A tryptophan in a loop of the target, a bacterial DUF1858 domain-containing protein, was the landmark of this binding site. A second tryptophan and several glutamates completed a surface that was both aromatic and acidic, and a 94-residue minibinder faced it with a β-sheet.

Target sequence: MIDKKIWIEELVEILPDAVTYLAEKGIKCIACGEPIWGTLEEAAREKGFGEEEIQEFVRDLNEMLLDPHE

Starting binder: GLYEFKIIVGNATIEVRTEVEENRARVQVRVPNMKKISKKTKIIFPKGYRVYWGDDGSYSVHALIKGSSSEEVIREAMNRKNIAIEKLKKALNQ

Predicted starting complex, target first:
Amino acid sequence: MIDKKIWIEELVEILPDAVTYLAEKGIKCIACGEPIWGTLEEAAREKGFGEEEIQEFVRDLNEMLLDPHE
Amino acid sequence: GLYEFKIIVGNATIEVRTEVEENRARVQVRVPNMKKISKKTKIIFPKGYRVYWGDDGSYSVHALIKGSSSEEVIREAMNRKNIAIEKLKKALNQ
């Protein structure tokens, strides 16, 4: 299961669709051809998201992980 | 903790970045402008490494480490870091 402390590099490895999902929220996972440094929580907070939004992201990403072919 | 340092090899710089936590670590070993510096970069990395060519011509080697203790994680991070550094030094000296 994904939690907010997951490294972005680990997240995009296990769930490539996370890149597009997070980009739609304004969170860039890939910069200059490589994953950014840091965790999901750190990246989200840098963009001004709070705990409630971060928990929503985690919930959505876990749903995507459980059903990756949709 | 985060640890960063640089190694100069001729005209090139090897940038090393290691983040160590209790049960995990992340290693990045990067050569800025690799495409402009080395024309013969045929570097083979063992399983457990990720290699990226940056849009700017940089070359980055990443390793993600998980373990059961800080000592295990630190030891493996140092090992992964040193392997990457040595392979890049060889490539840059060719």
């Amino acid at each position: 299961m994904i939690d907010k402390k997951i490294w972005i590099e680990e997240l995009v490895e296990i769930l490539p669709d996370a890149v597009t999902y997070l980009a739609e929220k304004g969170i860039k996972c890939i910069a200059c051809g490589e994953p950014i440094w840091g965790t999901l929580e750190e990246a989200a907070r840098e963009k001004g998201f709070g705990e409630e939004e971060i928990q929503e992201f985690v919930r959505d990403l876990n749903e995507m992980l459980l059903d990756p072919h949709e | 903790g985060l640890y960063e340092f640089k190694i100069i090899v001729g005209n090139a710089t090897i940038e090393v970045r290691t983040e160590v936590e209790e049960n995990r670590a992340r290693v990045q070993v990067r050569v800025p402008n690799m495409k402009k510096i080395s024309k013969k970069t045929k570097i083979i990395f063992p399983k457990g490494y990720r290699v990226y060519w940056g849009d700017d011509g940089s070359y980055s080697v990443h390793a993600l480490i998980k373990g059961s203790s800080s000592e295990e994680v630190i030891r493996e991070a140092m090992n992964r870091k040193n392997i990457a550094i040595e392979k890049l030094k060889k490539a840059l000296n060719q």

All structures and all shifts in binding were computed predictions, and none was checked by experiment. Each mutant was built on the best design so far, the incumbent, and compared with it. Every swap was in the binder.

## Mutant 1: Glu19→Trp

Glu19, on strand 2, hydrogen-bonded to the target's Trp37. With tryptophan there, the predicted hold was about the same, and the starting design stayed. The new ring packed against Trp37, apparently an even trade for the hydrogen bond.

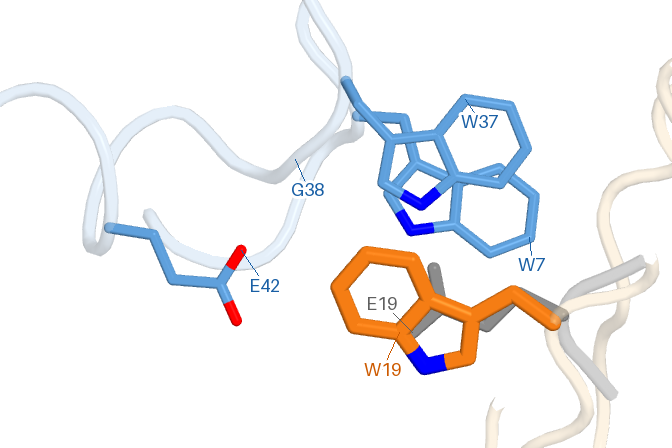
Glu19→Trp, with the old side chain gray, the new one orange, and target residues including Trp7 and Trp37 blue. Here and below, any dashes link polar atoms that lie close in one sampled model; the discussion ignores those that don't recur across predictions.

## Mutant 2: Glu19→Phe

Phenylalanine next replaced the same hydrogen-bonding glutamate. The computed effect on binding was roughly neutral, and the swap was dropped. Phe19 touched the target's Trp7 and Trp37, suggesting that extra aromatic contact here was worth little.

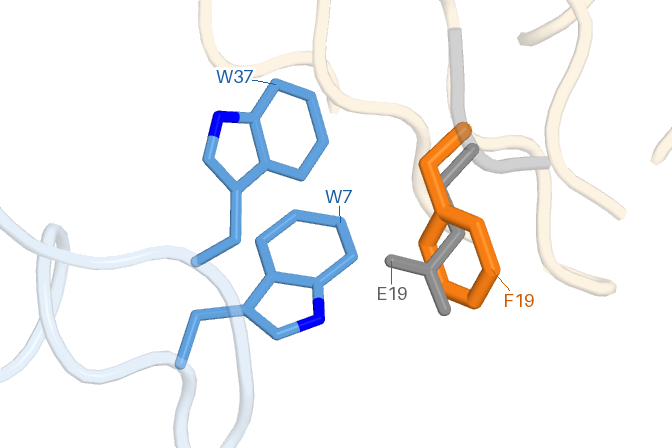
Glu19→Phe beside the target's Trp7 and Trp37.

## Mutant 3: Gln28→Arg + Leu64→Arg

Gln28, on strand 3, rested on the target's Trp37, and Leu64, on strand 5, on its Trp7, Glu9 and Glu10. Together the swaps raised predicted affinity, and this mutant became the incumbent.

Both arginines kept that packing and added salt bridges, Arg28 to the target's Glu34 and Arg64 to its Glu9 and Glu13, although the binder's His62 lost touch with Glu9. Arginine probably suited the site because it can lie along a ring while pairing with a carboxylate. This comparison could not divide the credit between the swaps.

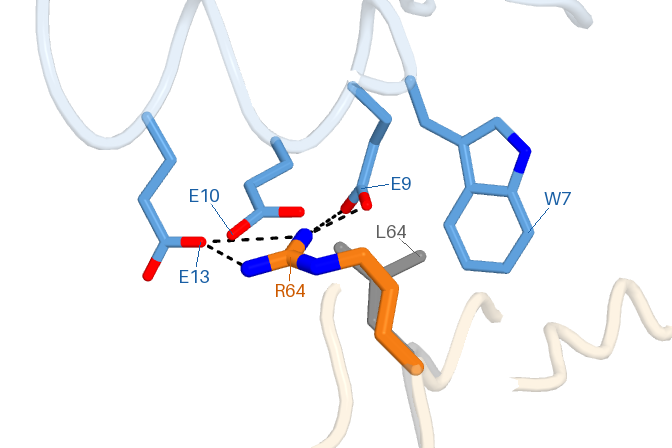
Leu64→Arg among the target's Trp7, Glu9, Glu10 and Glu13.

## Mutant 4: Tyr52→Leu

Tyr52, on strand 4, hydrogen-bonded to the target's Glu9 and lay against its Glu34 and Pro35. Leucine made the modelled hold far looser and was rejected. No reliable complex emerged, but a shorter side chain with neither ring nor hydroxyl presumably could not span those partners.

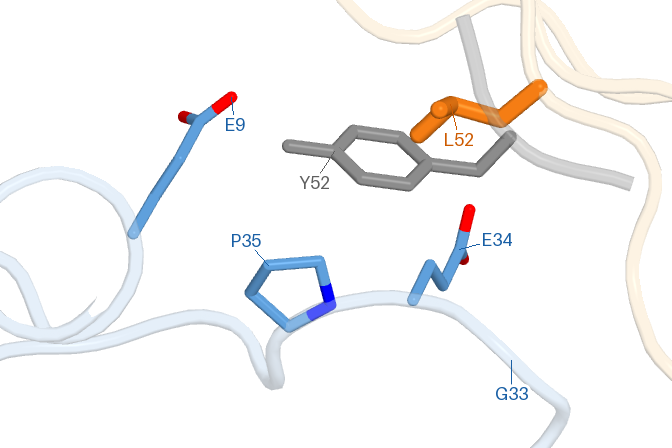
Tyr52→Leu near the target's Glu9, Glu34 and Pro35.

## Mutant 5: Tyr52→Arg

Arginine then took the same tyrosine's place among the target's Glu9, Glu34 and Pro35. Predicted binding fell sharply, so Tyr52 stayed. The binder again could not be placed with confidence. Even between glutamates, positive charge seemed no substitute for the phenol ring.

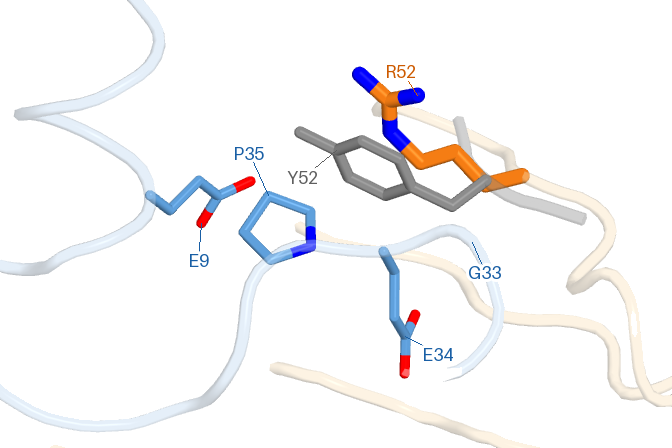
Tyr52→Arg near the target's Glu9, Glu34 and Pro35.

## Mutant 6: Arg28→Trp

Arg28 paired with the target's Glu34 and leaned on its Trp37. Tryptophan greatly lowered expected affinity and was discarded. The model gave no dependable arrangement, leaving lost charge and added bulk as possible causes.

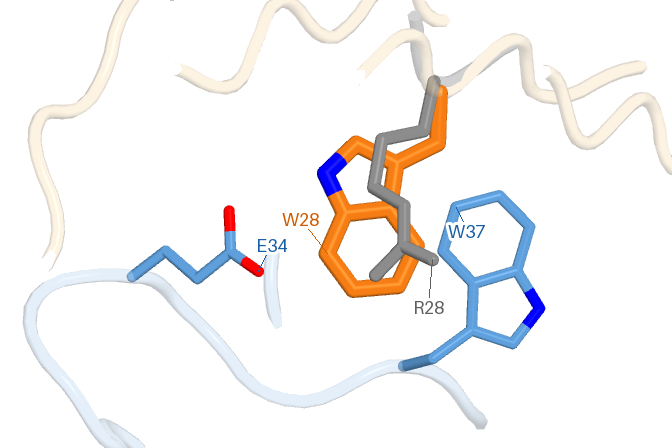
Arg28→Trp laid onto the earlier design's pose, with the target's Glu34 and Trp37.

## Mutant 7: Ser58→Leu

Ser58, on strand 5, had no lasting contact with the target. Leucine tightened the predicted hold and joined the incumbent. It packed against the target's Glu34, which also gained a salt bridge from the binder's Arg30. The larger side chain probably filled unused space beside that glutamate.

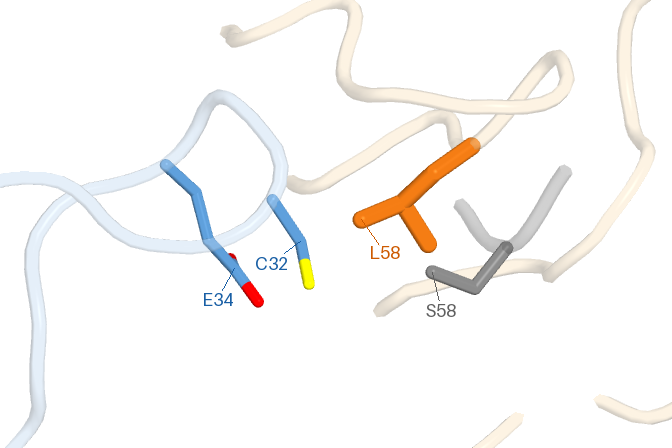
Ser58→Leu beside the target's Cys32 and Glu34.

## Mutant 8: Arg28→His

Histidine replaced the arginine that linked the target's Glu34 and Trp37. The computed effect was a large reduction in binding, and Arg28 remained. No trustworthy pose was found. Being shorter and mostly uncharged, histidine probably could not sustain the salt bridge.

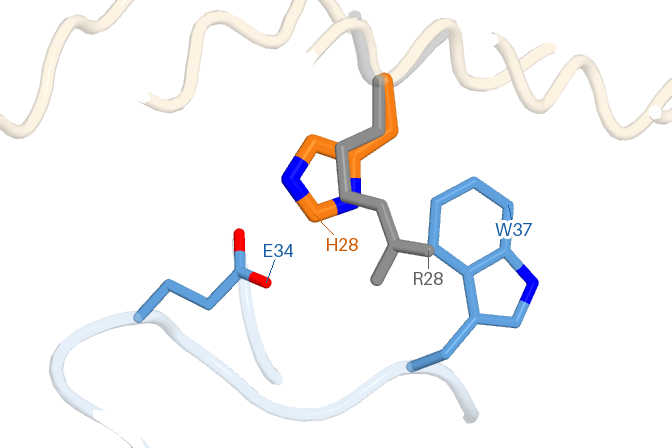
Arg28→His laid onto the earlier design's pose, with the target's Glu34 and Trp37.

## Mutant 9: Ala25→Gly + Leu58→Trp

Ala25, on strand 3, grazed the target's Trp7, while Leu58 lay against its Glu34. The pair left predicted affinity near baseline, and neither swap was kept.

Gly25 still grazed Trp7, and Trp58 only brushed the target's Cys32 and Glu34. The binder's Asp55 lost its packing and backbone hydrogen bond with Cys32, while its Tyr52 gained packing on the target's Glu9. Gains and losses may have cancelled.

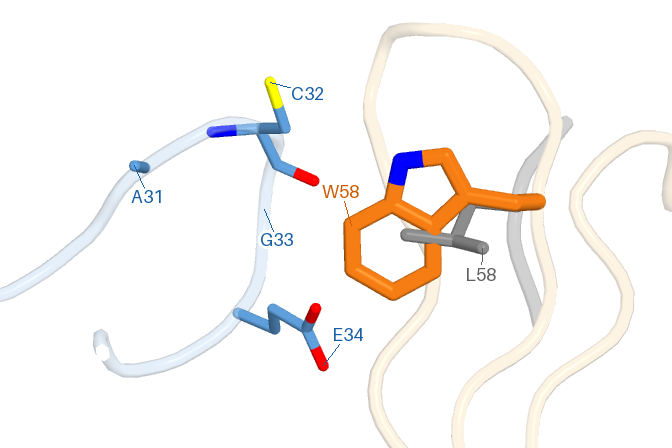
Leu58→Trp beside the target's Cys32, Gly33 and Glu34.

## Mutant 10: Arg24→Tyr

Arg24, on strand 3, hydrogen-bonded to the backbone of the target's Lys5 and lay along its Trp7. With tyrosine, the modelled hold was much looser, and the incumbent stood.

Tyr24 made no persistent contact, and the target's Glu9 exchanged a salt bridge with the binder's Arg50 for one with Arg26. A rigid ring apparently could not reproduce arginine's flexible reach to the backbone.

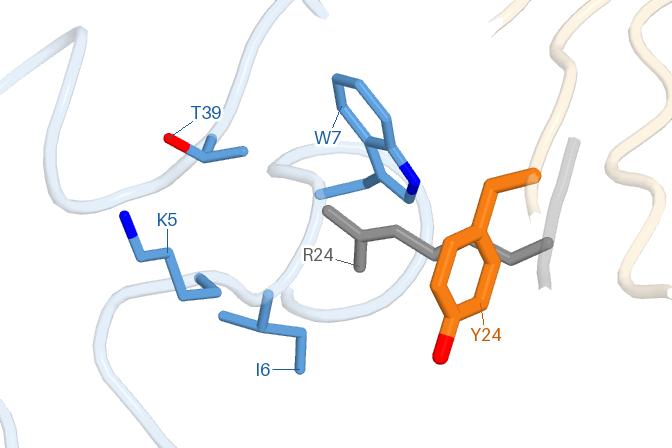
Arg24→Tyr near the target's Lys5, Ile6, Trp7 and Thr39.

## Mutant 11: Arg26→Tyr

Arg26, on strand 3, touched the target's Trp7, Glu9 and Trp37, but no longer had its original salt bridge to Glu9. Tyrosine brought a large improvement in predicted binding and was carried forward.

Tyr26 touched the same residues, while the binder's Glu19 gave up its hydrogen bond to Trp37 and gained packing on Trp7. A phenol ring plausibly fitted by the tryptophans better than an arginine without a charge partner on the target.

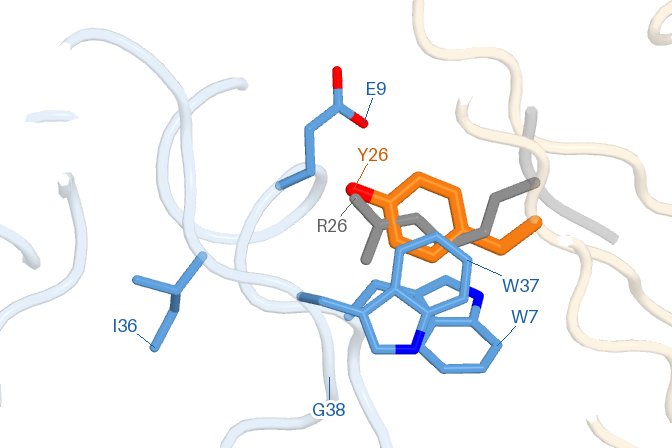
Arg26→Tyr among the target's Trp7, Glu9 and Trp37.

## Mutant 12: Ala25→Thr

Ala25 had only glancing contact with the target's Trp7. Threonine lowered computed affinity steeply and was rejected. No reliable complex was obtained, and the contacts did not explain why. Because side chains alternate sides along a strand, this one may have faced the binder's core, with little room to grow.

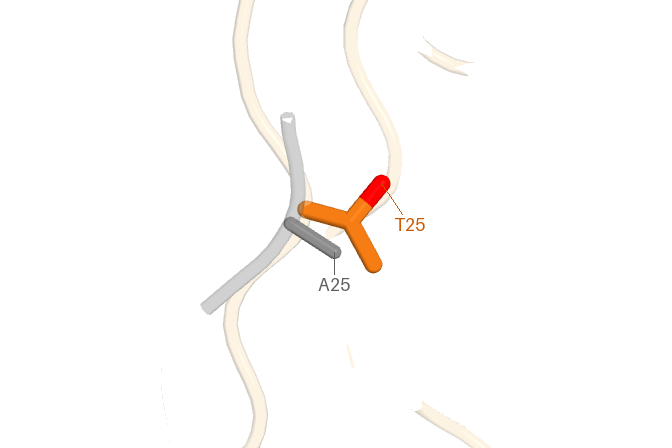
Ala25→Thr laid onto the earlier design's pose, with no target residue close enough to draw.

## Mutant 13: Glu21→Asp

Glu21, in a binder loop, rested against the target's Trp7. Shortening it to aspartate left the predicted hold much as it was, so Glu21 stayed. Asp21 scarcely reached Trp7, suggesting that this contact contributed little.

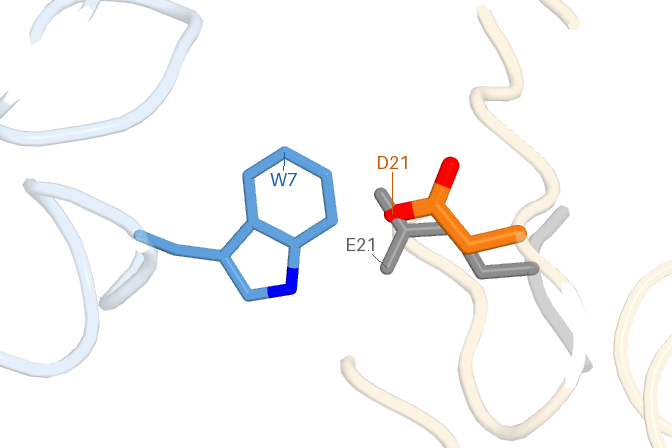
Glu21→Asp beside the target's Trp7.

## Mutant 14: Arg24→Trp + Arg64→Lys

Arg24 engaged the target's Lys5 backbone and Trp7. Arg64 also lay on Trp7, and by now formed salt bridges with the target's Glu9, Glu10 and Glu13. The swaps greatly reduced expected binding, and both were dropped. The binder's placement became uncertain. Losing Arg24 might have sufficed, given mutant 10, so lysine could not be judged separately.

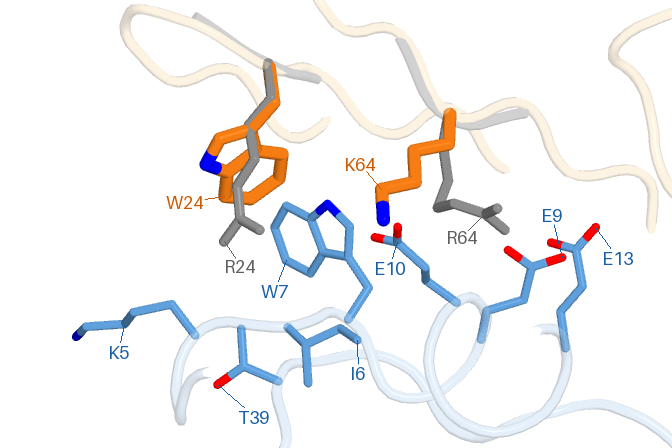
Arg24→Trp + Arg64→Lys laid onto the earlier design's pose, with the target's Lys5, Trp7, Glu9, Glu10 and Glu13.

## Mutant 15: Arg64→Gln

This time Arg64 alone was swapped, at its place by the target's Trp7 and helical glutamates. Glutamine lowered predicted affinity and was not kept.

Gln64 still packed on Trp7 and hydrogen-bonded to the target's Glu9, while the binder's Lys66 paired with the target's Glu10. These contacts apparently fell short of replacing arginine's salt bridges.

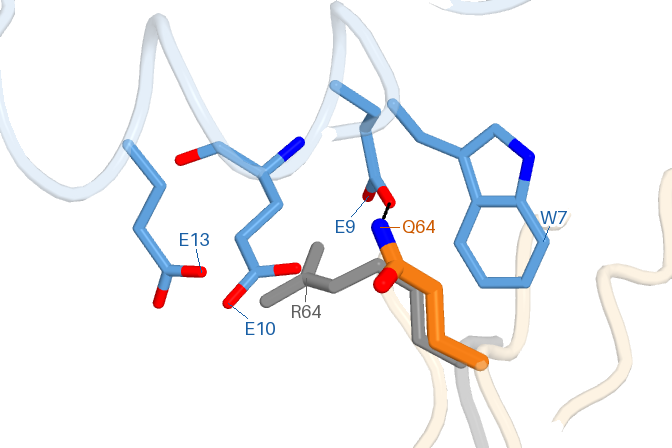
Arg64→Gln among the target's Trp7, Glu9, Glu10 and Glu13.

## Mutant 16: Tyr26→Phe

Tyr26 sat against the target's Trp7, Glu9 and Trp37, and phenylalanine removed only its hydroxyl. The modelled hold was looser, so tyrosine remained. Phe26 kept the same partners. The hydroxyl therefore seemed to matter, though the contacts did not show how.

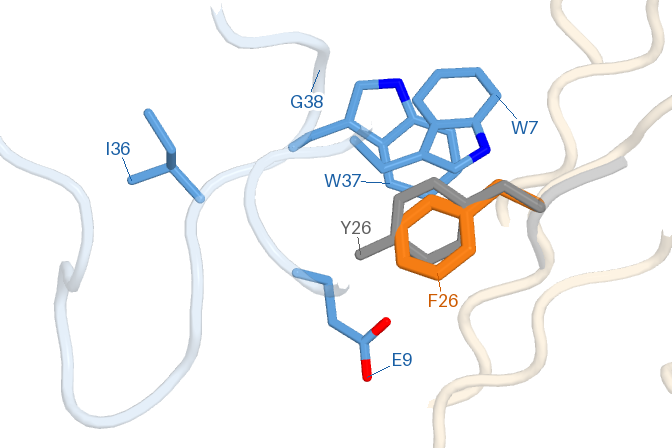
Tyr26→Phe among the target's Trp7, Glu9 and Trp37.

## Mutant 17: Tyr26→Gly

Glycine removed the whole side chain from the same spot by the target's tryptophans. The effect was a reduction in computed binding, and the incumbent stayed.

Gly26 hardly touched Trp7 or Trp37. The binder's Leu2, Arg50 and Leu58 lost packing on the target's Trp37, Glu13 and Glu34, respectively, with Arg50 now lying against Glu9. The binder's Glu19 regained its hydrogen bond to Trp37 but neared the target's like-charged Glu42. The ring may thus have helped seat the wider interface.

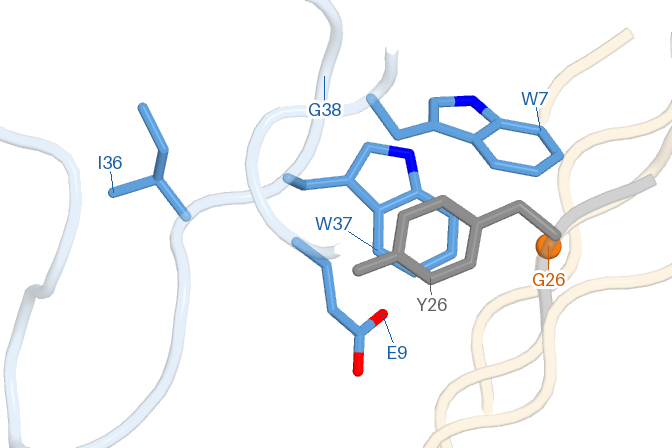
Tyr26→Gly among the target's Trp7, Glu9 and Trp37.

## Mutant 18: Arg64→Ala

Alanine cut back the arginine that reached the target's Trp7, Glu9, Glu10 and Glu13. Predicted affinity fell far below the incumbent's, and the swap was discarded.

Ala64 touched only Glu10, although the binder's Arg50 gained packing on Glu9 and its Tyr52 a hydrogen bond to Glu13. Alanine probably cost more than glutamine because it surrendered the Trp7 packing and polar contact as well as the charge.

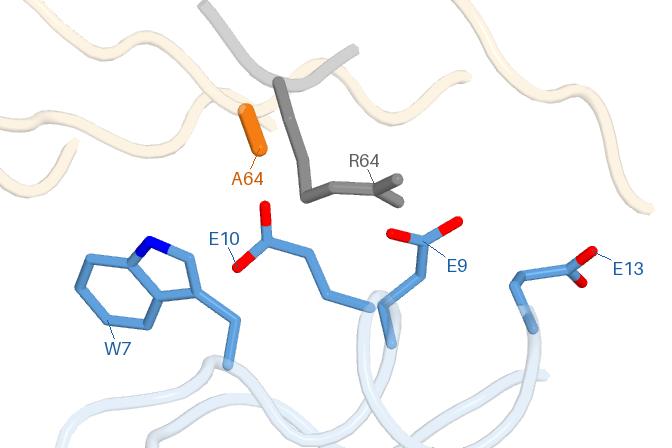
Arg64→Ala near the target's Trp7, Glu9, Glu10 and Glu13.

## Mutant 19: Arg50→Lys + Arg64→Phe

Arg50, on strand 4, formed salt bridges with the target's Glu9 and Glu13, while Arg64 engaged those residues along with Trp7 and Glu10. With both swapped, the predicted hold was far looser, and neither swap was kept.

Lys50 retained only Glu13, and Phe64 packed on Trp7, Glu9 and Glu10 without pairing their charges. The binder's Tyr26 and His62 gained hydrogen bonds to Glu9, and its Lys66 a salt bridge to Glu10. Poorer charge pairing was the likely cause, though neither swap could be blamed alone.

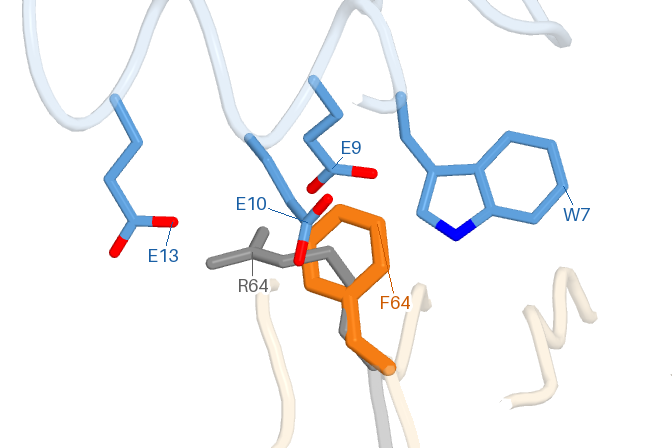
Arg64→Phe among the target's Trp7, Glu9, Glu10 and Glu13.

## The resulting design

The best design overall was mutant 11, carrying Arg26→Tyr + Gln28→Arg + Ser58→Leu + Leu64→Arg. It was predicted to bind far better than the start, with a confidently modelled interface.

Final binder: GLYEFKIIVGNATIEVRTEVEENRAYVRVRVPNMKKISKKTKIIFPKGYRVYWGDDGLYSVHARIKGSSSEEVIREAMNRKNIAIEKLKKALNQ

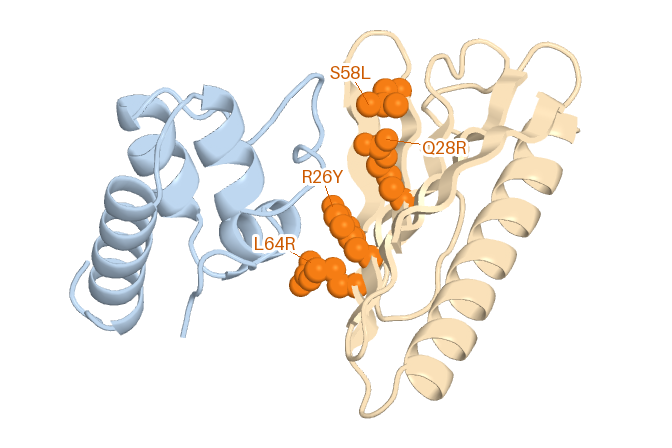
The whole final complex, with the target pale blue, the binder pale orange and the side chains that differ from the start as orange spheres.

## What the target wanted

The predictions favored side chains that combined packing with polar chemistry. Tyrosine was preferred at binder position 26, against the target's Trp7, Glu9 and Trp37, and at position 52, where it spanned the target's Glu9, Glu34 and Pro35. Leucine at position 58 added useful packing on Glu34.

They also favored arginine wherever it had both a tryptophan to lie on and a polar partner to reach. Position 24 joined the target's Trp7 and Lys5 backbone, position 28 its Trp37 and Glu34, and position 64 its Trp7 and helical glutamates. The binder's Arg30 and Arg50 supplied further salt bridges, though neither was tested alone.

The swaps tried at binder positions 19 and 21 made little predicted difference. The changes to avoid, by these predictions, were replacing either tyrosine, putting rings at positions 24 or 28, removing the positive charge at position 64, and enlarging Ala25 to threonine.